# A minibinder against an Arc-like DNA binding domain-containing protein

An aspartate, followed by a run of glycines, marks a loop in the middle of the binding site on this Arc-like DNA binding domain-containing protein from Enterobacterales. Helices lie to one side of the loop and strands to the other. All structures and binding effects described here are computed, and none has been measured.

Target sequence: MSREDPQLRIRLPIELKERIEDAAKSNNRSMNAEIVKRLDTSFLSEIKDDEVISAHEAMKMAENAKEEISGIIFKRTFEEINKKARMGHKEFCIELNDLELEHLTLADFNASLEKTLTRLNELGYVVPEKSVDGGGFLVRIPDNKN

Starting binder, 64 residues: MNLNPSNPGLRIMRRVVQEGVPPPSMKRPITPELFEEISRELHRYVDGEISDEEFDAFVRRVLQ

The binder's N-terminal loop runs along the target's helices, with L3 against target F109, L113 and V132. Its first helix presents R11 and R14 to the aspartate, target D133. Farther along, binder D47 and D52 form salt bridges with target R140 and K130. Mutations always refer to the binder, and each variant is built on, and compared with, the best design so far.

## The N-terminal loop and the first helix

S6H+E19L is predicted to stabilize the complex and becomes the best design so far. Binder S6 only grazes target E102 and D133, whereas H6 lies against E102 and hydrogen bonds to its backbone. Position 19, in the first helix, has no lasting target contact before or after. Binder R15 also gains a salt bridge to target E95, while R11 loses its bridge to D133. The histidine's added reach is a plausible benefit, but the two mutations are not tested separately.

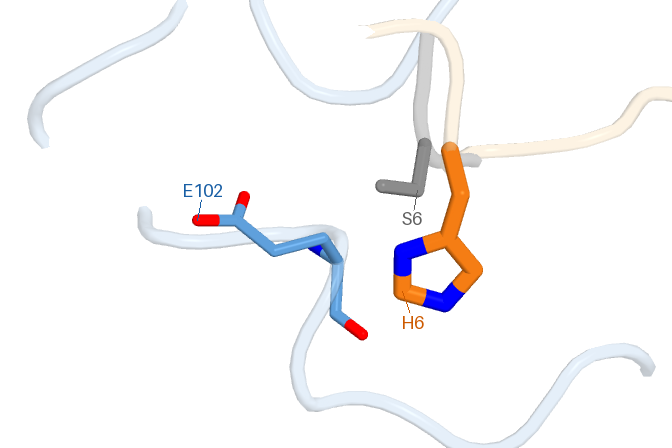
S6H beside target E102, with the old side chain in gray, the new one in orange and target residues in blue. The close-ups each come from a single predicted structure, whose polar contacts are dashed; only those that persist from model to model count as bonds in the text.

L10I+R14I, both in the first helix, is predicted to destabilize the complex and is dropped. Binder R14 forms a salt bridge with target D133 and hydrogen bonds to the backbones of S131 and G135. I14 keeps nonpolar contact with C93 and L138 but cannot make those polar bonds, and I10 retains target S131 while losing D133. Binder R11 shifts toward D133, leaving target N97 and E102, which apparently does not make up the loss.

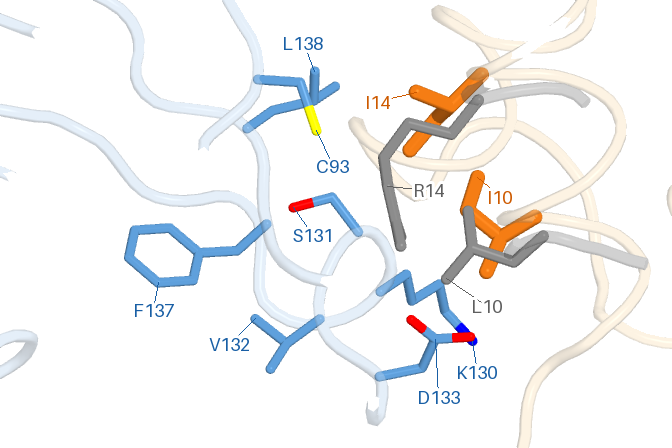
R14I and L10I with target C93, S131, D133 and L138.

With N2D+Y45F, the complex is again predicted to be less stable, and neither mutation is kept. Binder N2 makes a backbone hydrogen bond to target N110, while D2 merely brushes E129, a fellow acid. In the second helix, F45 rests against target K130 just as Y45 does. Binder M1 also loses target E114, so the cost may lie in an unsettled N-terminus.

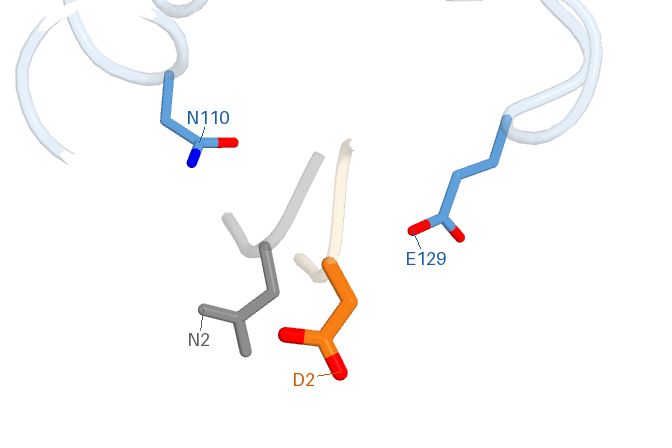
N2D with target N110 and E129.

## The arginines facing the aspartate loop

R11Y+R14Y is predicted to destabilize the complex greatly and is discarded. No reliable binding arrangement emerges, so the tyrosines' contacts are unknown. The arginines they replace pair with target E102 and D133, and neutral, rigid rings probably substitute poorly for flexible cations on this acidic surface.

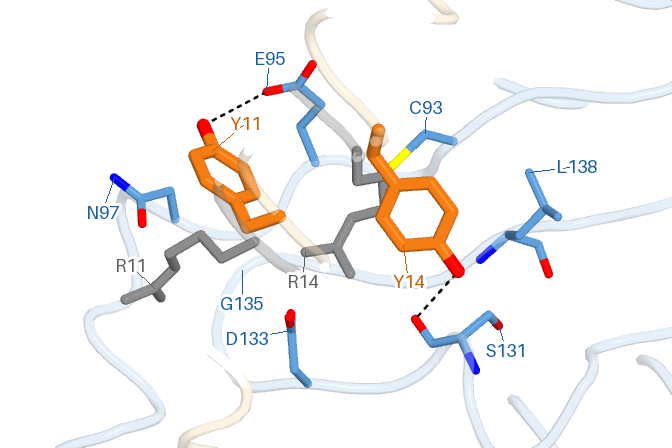
R14Y and R11Y with target C93, N97, S131 and D133.

R14K+R15M leaves predicted stability essentially unchanged, and the best design so far stands. Binder K14 preserves the salt bridge to target D133 and still donates hydrogen bonds to the backbone, at S131 and G136. M15 gives up the salt bridge to target E95. This suggests that lysine can do much of arginine's work at position 14, and that the charge at 15 matters less.

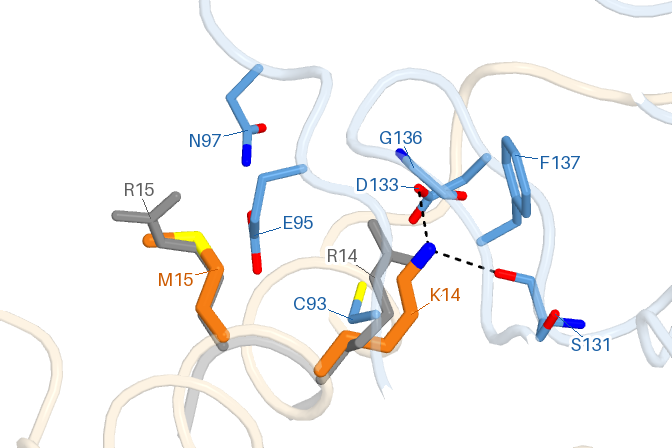
R14K and R15M with target C93, E95, S131, D133 and G136.

For L3F+R14E, the prediction is a destabilized complex, and the pair is set aside. Binder F3 keeps the backbone hydrogen bond to target N110 but trades F109 and L113 for L117. E14 makes only glancing contact with target C93 and S131, losing the bonds that R14 makes to the loop. An acid near D133 and backbone carbonyls is a likely liability, although this variant cannot separate it from the change at position 3.

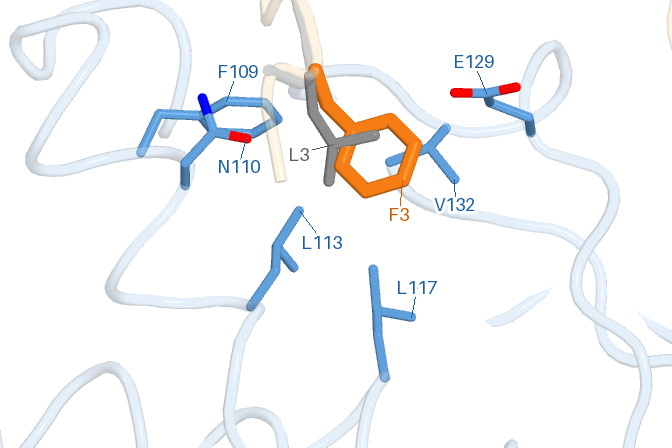
L3F with target F109, N110, L113, L117 and V132.

L3K+L10Y is predicted to be strongly destabilizing and is not retained. The binder cannot be placed with confidence, leaving only the old contacts to reason from. Lysine would bring a charge to the nonpolar patch of target F109, L113 and V132, and tyrosine might crowd S131 and D133, where binder L10 sits.

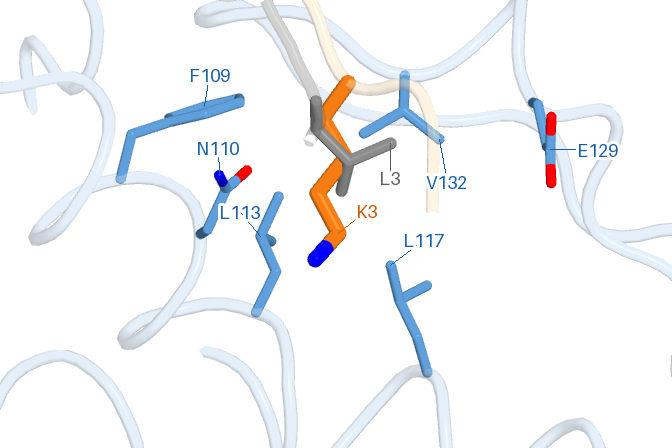
L3K with target F109, L113 and V132.

A large destabilization is also predicted for N2Q+R11Y, which is rejected. Binder Y11 still hydrogen bonds to target N97 and reaches D133 and G135, but the salt bridge to E102 is gone. Q2 exchanges the backbone bond to target N110 for contact with L106. Both variants containing R11Y fare very poorly, which suggests that the charge matters, though each carries another mutation.

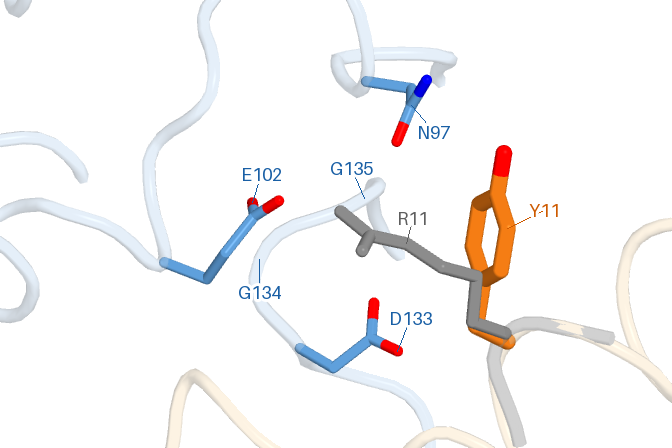
R11Y with target N97, E102, D133 and G135.

## The ends of the N-terminal loop and first helix

M1Q+R15Y is predicted to destabilize the complex, so it is not carried forward. Binder M1 lies against target E114 and L117, whereas the more polar Q1 makes only marginal contact with N110 and E129. Y15 loses the salt bridge to target E95 and finds no steady partner. Since R15M was tolerated alongside R14K, the lost methionine contact is the likelier cause.

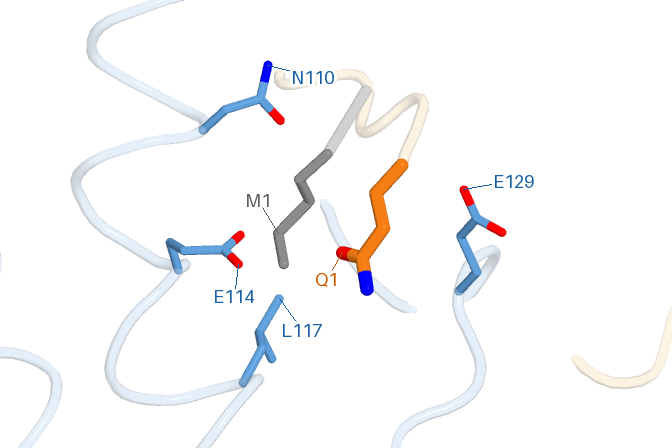
M1Q with target N110, E114, L117 and E129.

P5E+R14E sharply lowers the predicted stability of the complex and is abandoned. No dependable bound model is obtained. Binder P5 normally contacts target E102 and F109 and shares a backbone hydrogen bond with G134. The mutations remove its rigid ring and add negative charge near both E102 and D133, so repulsion and a looser loop may each contribute.

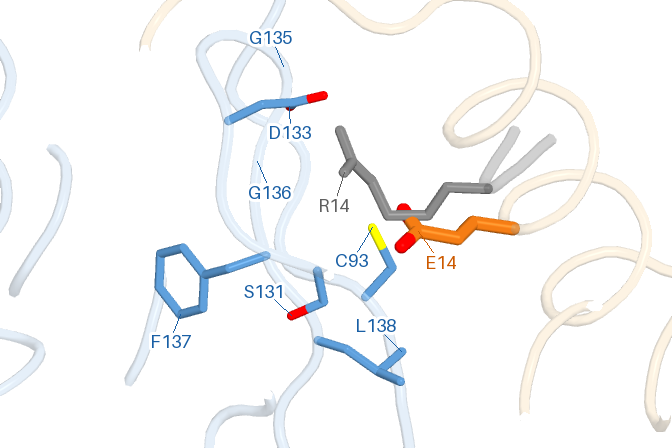
R14E with target S131, D133, G135 and G136.

Q18F+P22K is predicted to stabilize the complex greatly and becomes the best design so far. Binder Q18 touches target C93 and E95, whereas F18 spreads across E91, F92, C93 and L138 on the strands. Neighboring binder L19 now settles against C93 and E95. Position 22, in a loop, has no persistent target contact as either proline or lysine. Covering the strands' nonpolar surface with an aromatic ring is the most evident explanation, though an indirect effect of P22K cannot be excluded.

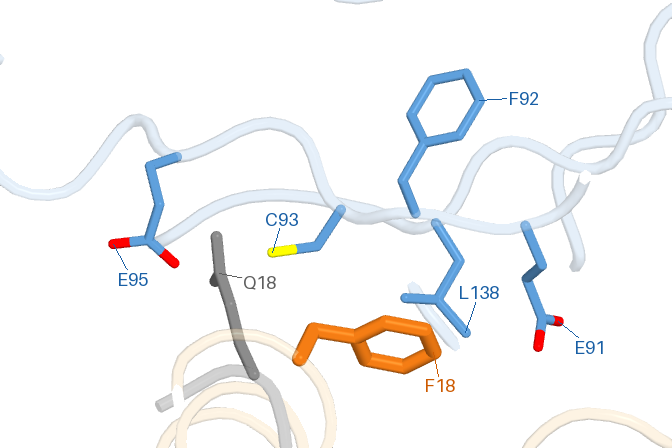
Q18F with target E91, F92, C93, E95 and L138.

## The strands and the aspartate loop

L19E+V46L is predicted to destabilize the complex severely and is discarded. Restoring glutamate at binder position 19 puts a negative charge close to target E95. In the second helix, V46 fits against target P128, K130, S131 and L138, but the longer L46 retains only K130 and S131. Binder R14 also loses its hold on target G136 and F137. Charge repulsion and a poorer fit are both plausible causes.

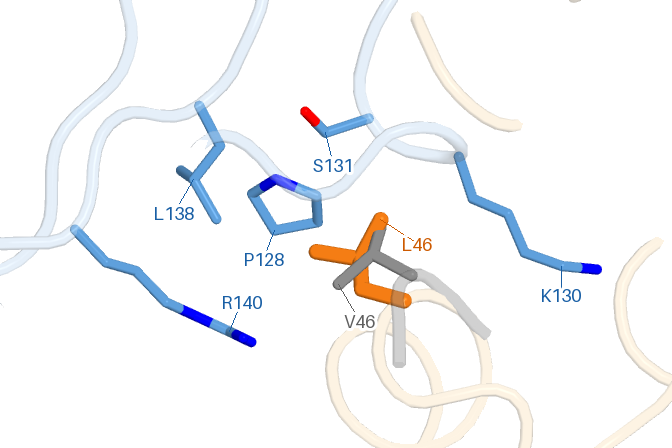
V46L with target P128, K130, S131 and L138.

L3F+N7D has no appreciable effect on predicted stability and is not adopted. Binder F3 again leaves target F109 and L113, contacting L117, E129 and V132 while keeping the backbone bond to N110. D7 lies closer against target D133 than N7 does, with no evident penalty for the like charge. Phenylalanine thus seems acceptable at position 3, which points to R14E as the main problem in the earlier L3F+R14E.

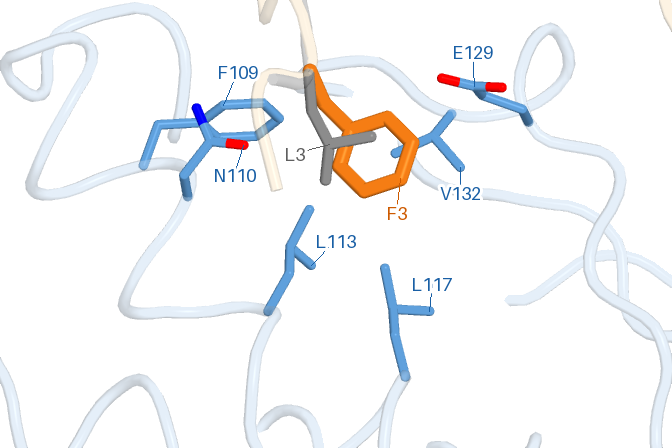
L3F with target F109, L113, L117, E129 and V132.

R14Q+R15H is predicted to cause a major destabilization and is dropped. Binder Q14 keeps contact with target C93 and a hydrogen bond to the S131 backbone, but loses the D133 salt bridge and the bonds to G135 and G136. H15 hydrogen bonds to target E95 in place of a salt bridge. As with L10I+R14I, binder R11 turns toward D133 and leaves N97 and E102. Set beside the lysine variant, this suggests that position 14 needs positive charge as well as polarity.

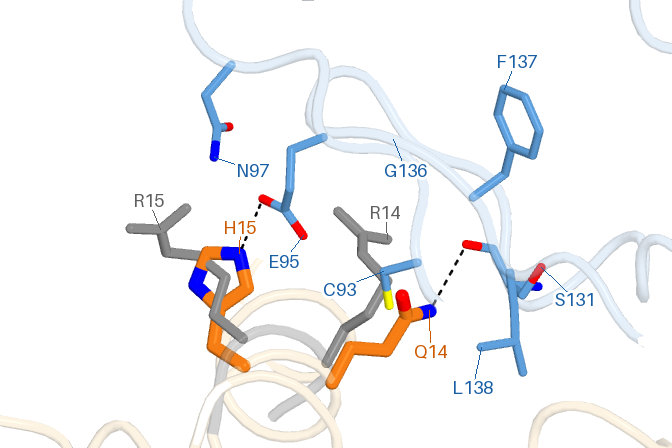
R14Q and R15H with target C93, E95, S131 and G136.

## The N-terminal loop against the target's helices

For M1L+N4I, the complex is predicted to be destabilized, and the mutations are not kept. Binder N4 has little target contact, while I4 nestles against target E102, L104, L106 and F109. However, L1 leaves target E114 and L117, and binder L3 loses F109, L113 and its backbone bond to N110. The new nonpolar contacts appear to come at the expense of the loop's original seating.

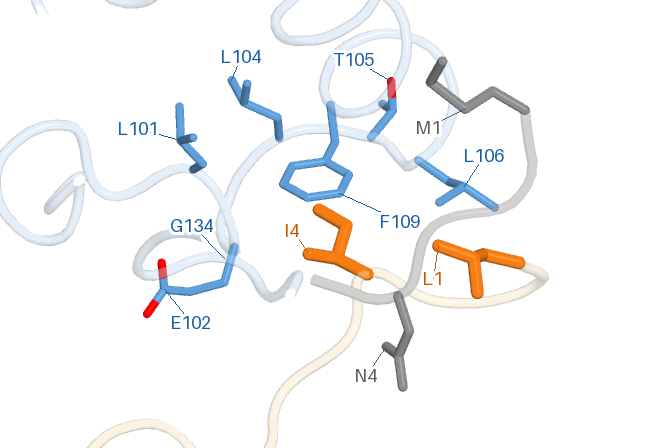
N4I and M1L with target E102, L104, L106 and F109.

L3N+N4I is likewise predicted to destabilize the complex and is set aside. Binder I4 occupies much the same patch, also reaching target T105. The small, polar N3 gives up the leucine's contacts and only skims L106, while binder H6 loses its hydrogen bond to target E102. Both N4I variants lose the anchoring at position 3, although neither isolates the isoleucine's effect.

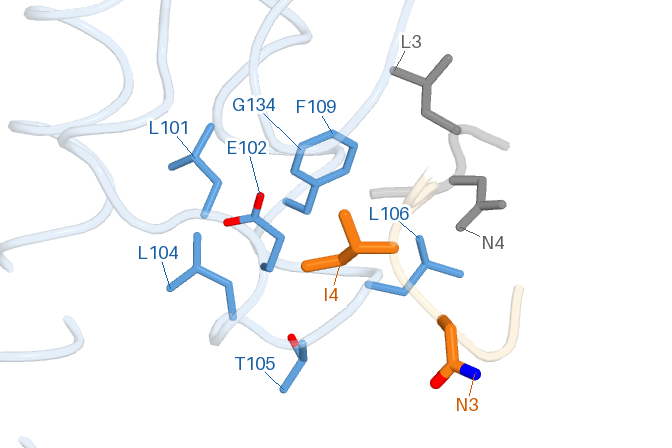
N4I and L3N with target E102, L104, T105, L106 and F109.

## The interface as a whole

The best design overall carries S6H+Q18F+E19L+P22K. It is predicted to form a far more stable complex than the starting binder, with a confidently modelled interface.

Final sequence: MNLNPHNPGLRIMRRVVFLGVKPPSMKRPITPELFEEISRELHRYVDGEISDEEFDAFVRRVLQ

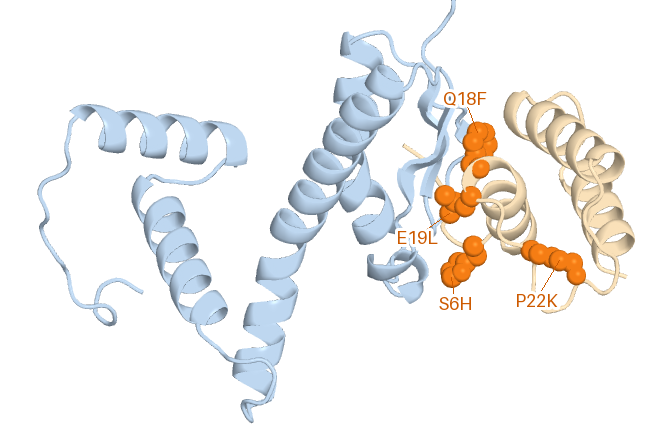
The final complex, with the target in pale blue, the binder in pale orange and side chains that differ from the start as orange spheres.

At the center of the site, the predictions favor a long, positively charged side chain at binder position 14, arginine or perhaps lysine, to engage target D133 and the surrounding backbone. They also favor keeping binder R11 for target N97 and E102. On the target's strands, they favor an aromatic ring at binder position 18, with leucine at 19 and a compact valine at 46. Along the target's helices, the preferred binder residues are M1, leucine or phenylalanine at 3, P5 and H6. Binder D47 and D52 pair with target R140 and K130 in the final model, but their importance is untested.

Because mutations come in pairs, individual assignments remain inferences. The predictions argue against neutral or acidic replacements at binder position 14, tyrosine at 11, acids at 5 or 19, polar side chains at 1 or 3, and new nonpolar contacts that pull the N-terminal loop from its seat.